# A minibinder against choline-phosphate cytidylyltransferase

The starting design is a 76-residue minibinder that lays its third strand alongside a strand of its target, an ecdysozoan choline-phosphate cytidylyltransferase. All structures and binding effects described here are computed, not measured.

Target sequence: MSTEHRKRIIKTSTDPDNEVFRKTRNIDNTSSSRCSKAERYGTVESPNRLALIKPAPYSDDPEVIAQRACIDYSQKITLEMARSGKAGRPVRVFADGVYDLFHYGHANQLLQAKCAFPNVYLIVGVCGDAETLKYKGRTVTSENERYEGVRHCRYVDEVYRNAPWFCTVEFLKNLKVFVL

Starting binder sequence: GEAFKPFGFSVDDNGDISEPKDPEEVFPGRTLYDYDIRVHVIAEDKDGNEILITASASYSADEDKVTASAEVERLN

Computed backbone of the complex, before any changes:
Amino acid sequence: MSTEHRKRIIKTSTDPDNEVFRKTRNIDNTSSSRCSKAERYGTVESPNRLALIKPAPYSDDPEVIAQRACIDYSQKITLEMARSGKAGRPVRVFADGVYDLFHYGHANQLLQAKCAFPNVYLIVGVCGDAETLKYKGRTVTSENERYEGVRHCRYVDEVYRNAPWFCTVEFLKNLKVFVL
Amino acid sequence: GEAFKPFGFSVDDNGDISEPKDPEEVFPGRTLYDYDIRVHVIAEDKDGNEILITASASYSADEDKVTASAEVERLN
């Protein structure tokens, strides 16, 4: 059993000493005796419904370009400012990957990126088919399917299509990933 | 104070990395397929040095194991 090559590895094993937990909480079935609050609100239109159903925009959408141009990137942010929320606007964080067959593991990783600081604007770069084939191999889903999967994740604020395989500092600064 | 927490890694104001205290809570999930992600932030340490923080996580379906790492690179 080799112990070499362990760099910052998260162990995946769990302690087998589990107490037996039965699901003893009876689910209160309220559908027969009273109208649930969630059911009632599910039928009420709100002024913000359209915002709730829009997937994340792409980095090259005109509105996104305009919003990014307004950010004063020349002001640098310390880690302490980002942690404390003193930056005065969301911290821009970039996550990238291939995101083939988008699933809950991808979503949990994006949640961790979204929670890097208290107030994050999460940009997700999705590698295109050509670069992915060159450096990794074929995917099950096309790049357009992968872009669509990611942009529907609730944690994602913006998708960068056809992200470079090698993420340079200049690329990150062009997206103003450096937190203001 | 600690900052930047993807995959349980922390980076302090000096730019020093601390490993996760509870790796299982940061485990993103088991699937039948490999997957990975990288997370990047550019910030300043307490001395005004510009740093790039990168955290990565990869799942190997064959090994049923997550490998994670973090690094800090001083940009100048």

Binder Arg38 and His40 pair through their backbones with target Asp96 and Phe94, while binder Ile42 and Glu44 do the same with target Val179 and Leu79. Nearby, binder Phe7, Pro28 and Tyr35 rest against the target helix that carries Gln109 and Gln112. Each design below is made from the best one so far, called the working design, and is compared with it.

## 1. G1E/T31I

Computationally, the binder carrying G1E/T31I binds less well than the starting design, which is retained. Both positions lie in binder loops, where Gly1 grazes target Arg83 and Thr31 rests on target His103. The variant cannot be placed reliably on the target, so contacts do not show whether the added charge or the lost hydroxyl matters.

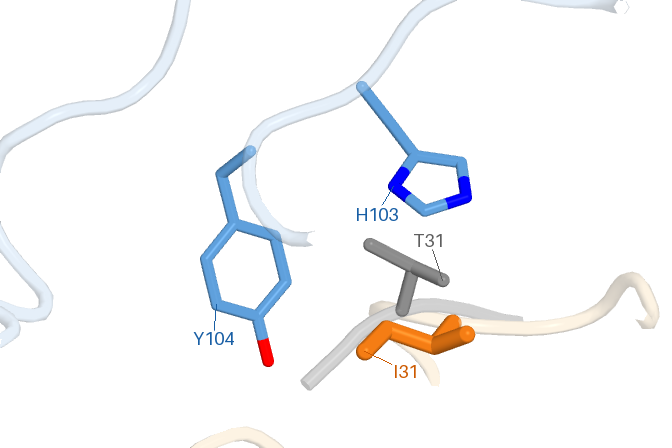
T31I beside target His103 and Tyr104, with the old side chain gray, the new one orange and target residues blue. In every panel, a dashed line is a polar contact in that particular model; a bond that most other predictions lack is treated as absent in the text.

## 2. F7E/Y35L

The F7E/Y35L variant's predicted affinity falls below the working design's, and the edits are dropped. Binder Phe7, in a loop, covers target Gln109 and Gln112, while Tyr35, on strand 3, lies across target His103, Gly105, His106 and Gln109. No dependable pose emerges without them. Broad rings plausibly suit this helical surface, though neither loss is tested alone.

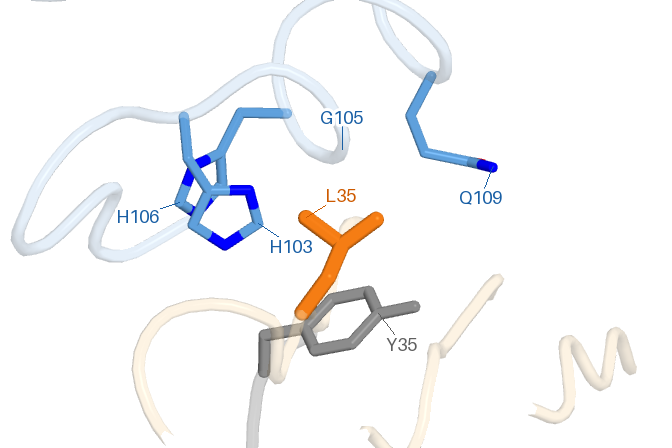
Y35L with target His103, Gly105, His106 and Gln109.

## 3. A57N/K65R

The complex bearing A57N/K65R is predicted to be tighter, and this becomes the working design. On binder strand 4, Ala57 only brushes target Gln109, whereas Asn57 hydrogen-bonds to it. Position 65, on strand 5, has no lasting contact with either side chain. The binder also shifts, bringing its Tyr33 and Asp34 against target His103. An amide partner for Gln109 is the likelier explanation, but the edits are not separated.

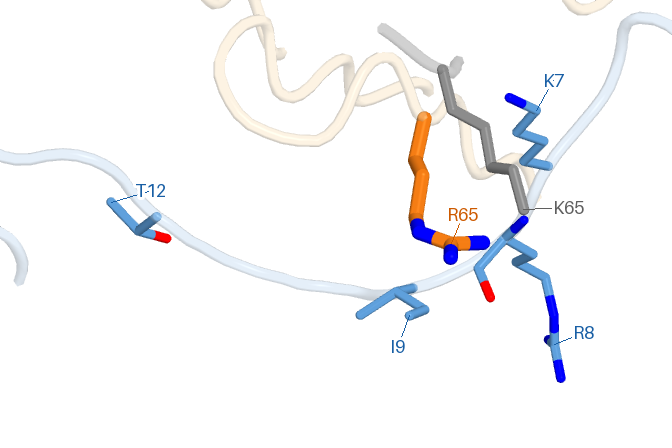
K65R with target Lys7, Arg8, Ile9 and Thr12.

## 4. E24D/H40Y/T67S

The expectation is that E24D/H40Y/T67S strengthens binding, so all three edits are kept. Like histidine, Tyr40 on binder strand 3 pairs with the backbone of target Phe94 and sits against Phe94, Cys167 and Leu172. Here it packs against target Asp96, to which histidine made a hydrogen bond. Binder positions 24 (loop) and 67 (strand 5) make no steady contact before or after. The larger ring may fill the site better, although the accompanying edits and a shift in pose could contribute.

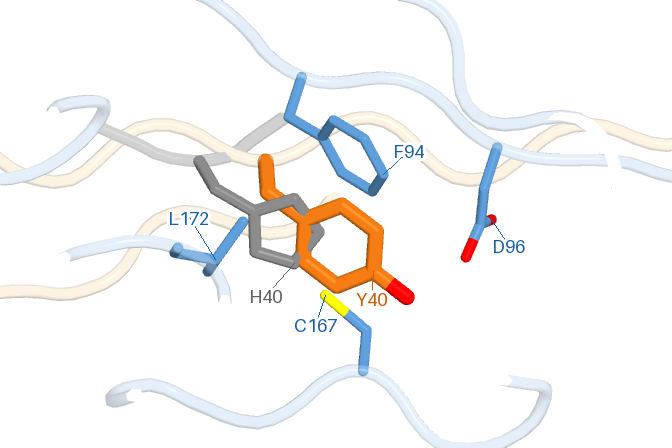
H40Y among target Phe94, Asp96, Cys167 and Leu172.

## 5. R30E

The modelled effect of R30E on binding is detrimental, and arginine stays. This binder loop residue keeps its backbone hydrogen bond to target Tyr104 despite the charge reversal. The cost may be indirect: the pose moves, gaining some contacts but breaking backbone bonds from binder Phe7 to target Gln112 and from binder Glu44 to target Ile77.

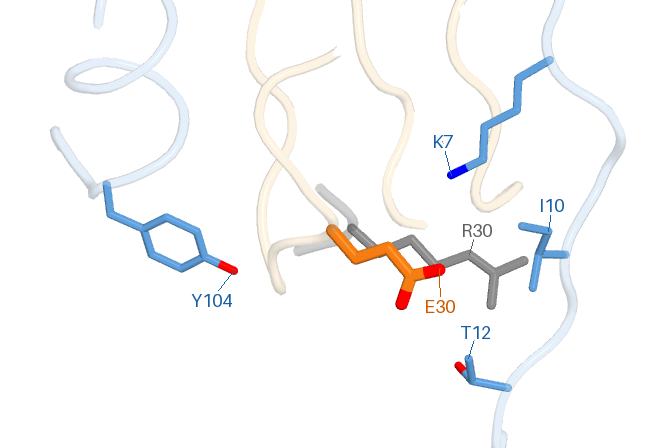
R30E with target Lys7, Ile10, Thr12 and Tyr104, the old binder laid onto the new pose.

## 6. Y40E

The Y40E change is predicted to hurt binding severely and is discarded. Strand pairing survives, but binder Glu40 retains only target Leu172 from the ring's packing partners and brings a negative charge close to target Asp96. Lost packing and repulsion between carboxylates probably act together.

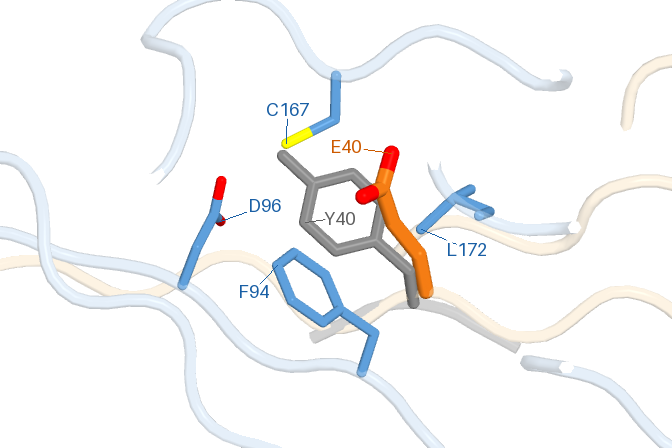
Y40E among target Phe94, Asp96, Cys167 and Leu172.

## 7. I37T/E44V

Computationally, the binder carrying I37T/E44V compares favorably with the working design and replaces it. Both edits lie on strand 3. Binder Ile37 leans on target Ala95 and Gln109; Thr37 stays against Gln109 and adds hydrogen bonds to it and to target Tyr99. Binder Val44 gives up glutamate's salt bridge to target Lys76 and its backbone bond to Ile77, but packs against Lys76 and Leu180 and still pairs with Leu79. Either the new polar bonds or the new nonpolar contact could account for the gain.

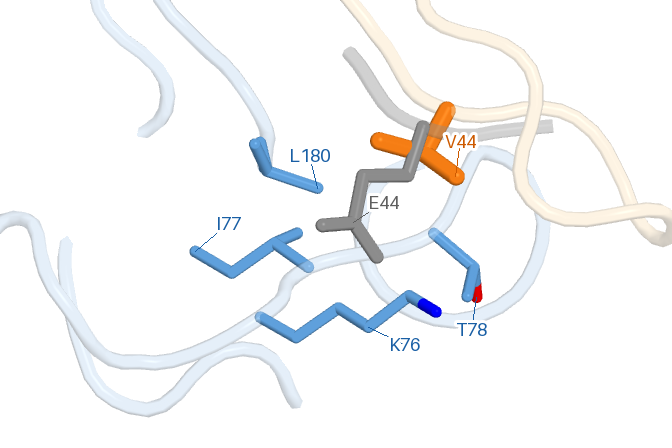
E44V with target Lys76, Ile77, Thr78 and Leu180.

## 8. K5I/E25I

The K5I/E25I variant's computed affinity sinks below the working design's, so neither loop edit is kept. Binder Ile5 loses lysine's faint touch on target Cys115 and Ala116. Ile25, replacing a glutamate with no stable partner, merely skims target Thr12. The isoleucines seem to find little surface to bury, and the shifted pose separates binder Phe4 from target Phe117.

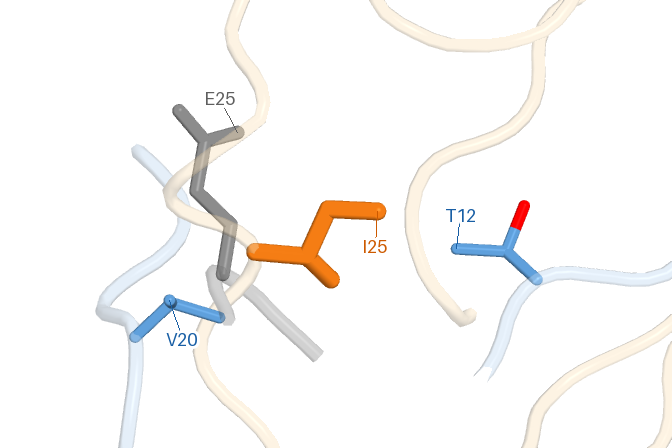
E25I with target Thr12 and Val20, the old binder laid onto the new pose.

## 9. G8R/A70W

The complex bearing G8R/A70W is predicted to be far looser, and the working design stands. Binder Gly8, in a loop, just reaches target Gln112, and Ala70, on strand 5, has no regular contact. The bulkier residues might distort the loop or crowd the fold, but there is no reliable pose to check this against.

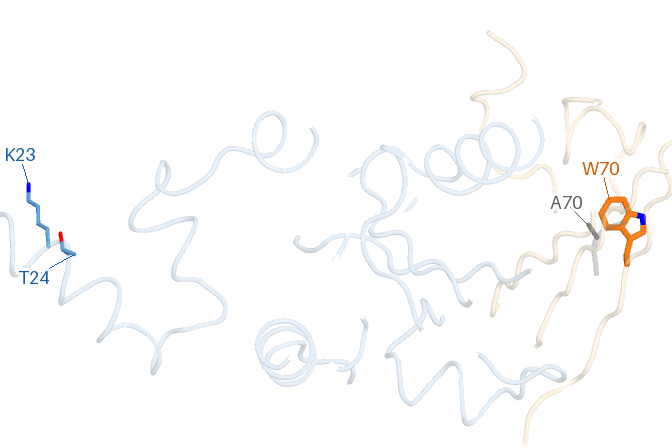
A70W with target Lys23 and Thr24.

## 10. D36E

D36E is expected to strengthen binding and is carried forward. On binder strand 3, Asp36 forms a salt bridge with target Lys136; the longer Glu36 loses it and only grazes target Asp96, Gly97 and Gln109. These local contacts do not explain the gain. It may come from the altered pose, which adds backbone hydrogen bonds from binder Glu25 to target Gln112 and from binder Pro28 to target Asn108.

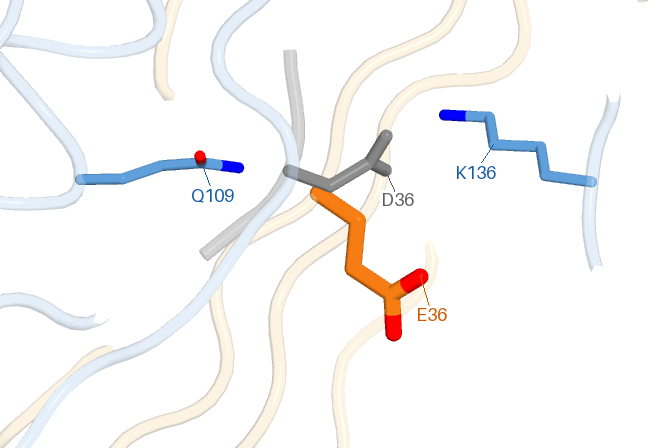
D36E with target Gln109 and Lys136.

## 11. V39L

The computed effect of V39L is unfavorable, and valine remains. On binder strand 3, leucine keeps valine's contact with target Ala113 and also reaches Val93. However, binder Pro6 comes away from target Gln112 and Ala116, and binder Phe7 loses its backbone bond to Gln112. The extra bulk appears to disturb the neighboring loop's hold on the helix.

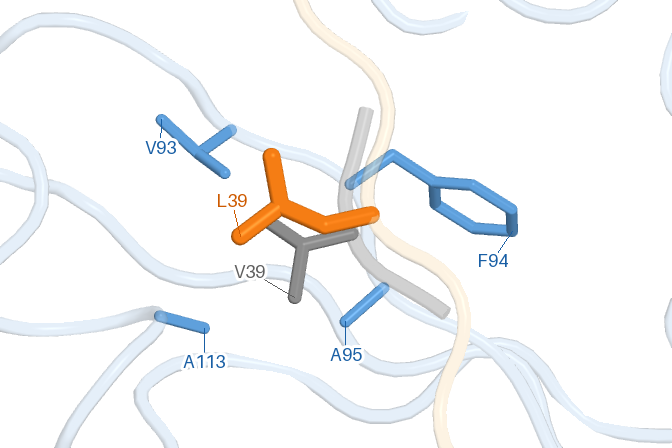
V39L among target Val93, Phe94, Ala95 and Ala113.

## 12. F27L

The F27L change hurts predicted binding and is not adopted. Binder Phe27 reaches from its loop to target Phe21, whereas leucine finds no lasting partner. As the pose shifts, binder Thr31 also leaves target Tyr104. Loss of the contact between aromatic rings is the simplest explanation.

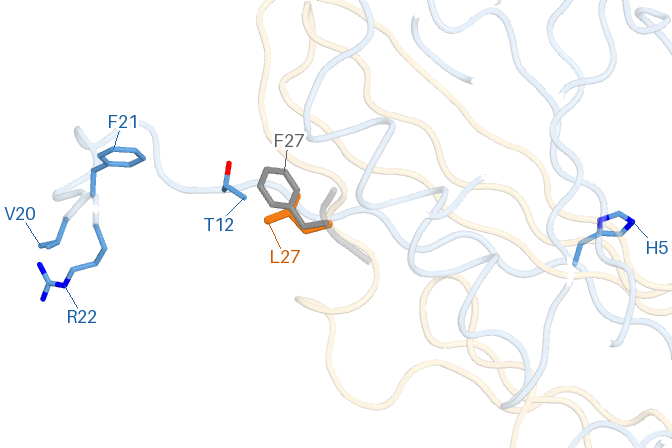
F27L with target Val20, Phe21 and Arg22.

## 13. F27L/G29L/A43V

Computationally, the binder carrying F27L/G29L/A43V binds far less well than the working design and is set aside. In the binder loop, Leu27 trades target Phe21 for Asn18, and Leu29 presses on target His103, Tyr104 and Gly105, where glycine only brushed Tyr104. Val43, on strand 3, meets target Leu79 as alanine did. Backbone hydrogen bonds to target Arg83, Asn108 and Gln112 disappear. The loss exceeds that of F27L alone, perhaps because replacing glycine reshapes the loop.

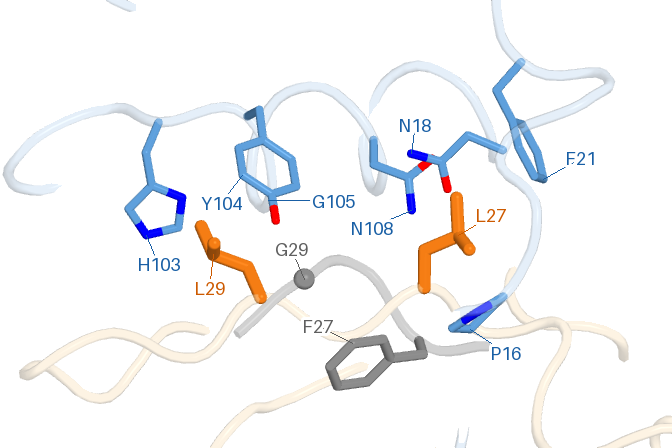
F27L and G29L with target Asn18, Phe21, His103, Tyr104 and Gly105.

## 14. E19Q/E25D/A43V

The E19Q/E25D/A43V variant's predicted affinity stays about level with that of the working design, which is retained. In the binder loops, Gln19 keeps target Ile10 but loses Lys11, and Asp25 barely reaches target Gln112, to which Glu25 made a backbone bond. Val43 again rests on target Leu79. Unless these effects cancel, valine is tolerated here, which points toward G29L as the added burden in design 13.

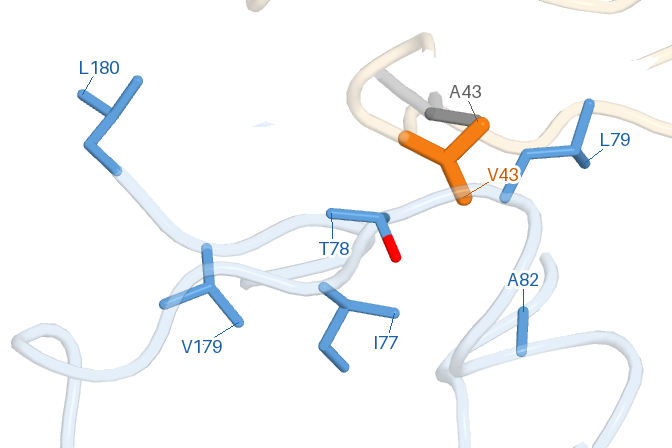
A43V with target Leu79, Ala82, Val179 and Leu180.

## 15. F7T/D24E/E50F

The complex bearing F7T/D24E/E50F is modelled as much looser, and the edits are rejected. In the binder loops, Thr7 loses phenylalanine's hold on target Gln109 and Gln112, and Glu24 loses the contact Asp24 now makes with target Lys23. On strand 4, Phe50 exchanges a salt bridge to target Lys173 for packing against Leu180. Any of these may matter, though the result echoes design 2, which also removes Phe7.

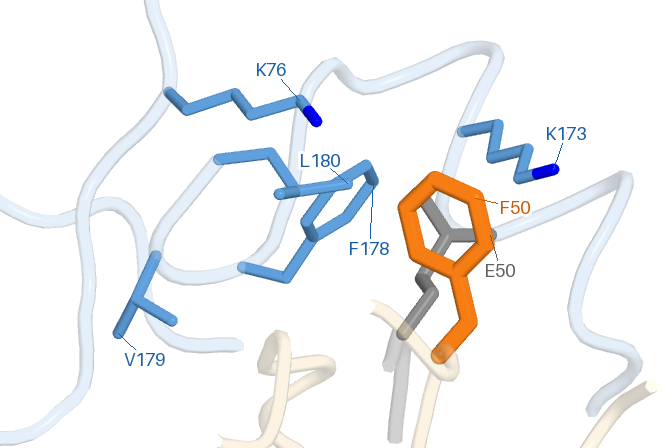
E50F with target Lys173, Phe178 and Leu180.

## 16. T31I/S60K

T31I/S60K is expected to weaken binding greatly and is not kept. Binder Ile31 touches target His103 and Tyr104 from its loop just as threonine does, and position 60, on strand 4, has no steady contact in either form. The local contacts offer no explanation, but the binder shifts, and its Glu2 and Ala3 lose contacts with target Arg83 and Leu79, respectively. Both designs containing T31I fare poorly, although neither isolates it.

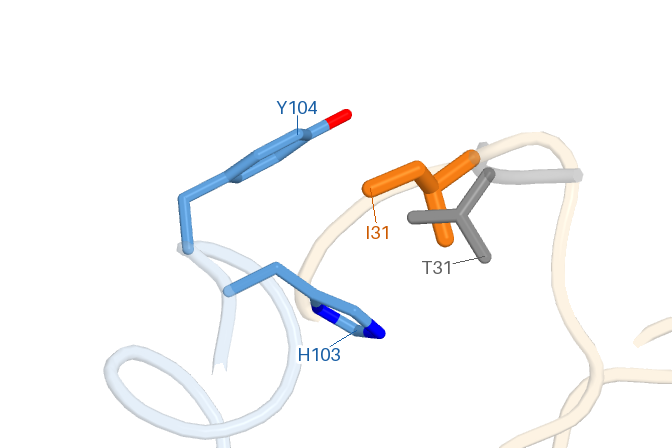
T31I with target His103 and Tyr104.

## The final design

The best design overall is design 10, which carries E24D/D36E/I37T/H40Y/E44V/A57N/K65R/T67S. It is predicted to bind far better than the starting design, and its interface is modelled with confidence.

Final binder sequence: GEAFKPFGFSVDDNGDISEPKDPDEVFPGRTLYDYETRVYVIAVDKDGNEILITASNSYSADEDRVSASAEVERLN

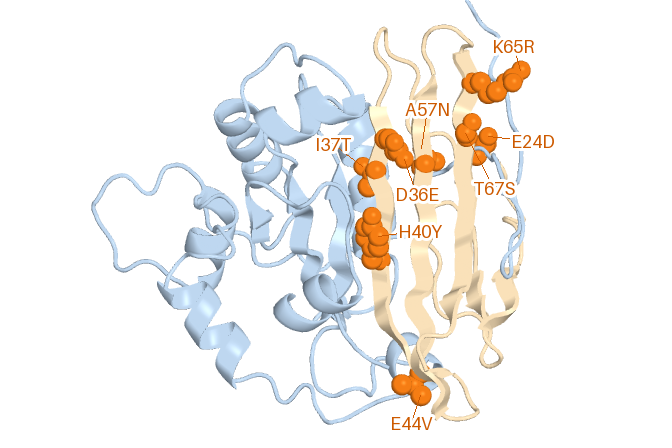
The final complex, with the target pale blue, the binder pale orange and side chains that differ from the start as orange spheres.

## What the target wants from a binder

The predictions favor a binder strand that pairs with the backbone of target Phe94, Asp96, Val179 and Leu79. Along it, they favor an aromatic ring at position 40, facing target Phe94, Cys167 and Leu172, and a compact valine at 39. Binder Arg38 bridges to target Asp96, and Val41 and Ile42 supply nonpolar packing, though these three are never varied. Glutamate is preferred to aspartate at 36, and valine at 44 belongs to a favorable pair of edits.

Around target Gln109, the favored designs offer small hydrogen-bonding side chains, binder Thr37 and Asn57, each introduced alongside another edit. They also keep binder Phe7 and Tyr35 on the target helix and binder Phe27 against target Phe21.

The predictions argue most clearly against a carboxylate at binder position 40, beside target Asp96, and also against glutamate at 30 and leucine at 27 or 39. Combined edits suggest caution over replacing binder Gly8, Gly29 or Thr31 with bulkier residues, or making peripheral charged positions hydrophobic. Extra local packing seems a poor trade when it costs the binder's loops their backbone hydrogen bonds to the target helix.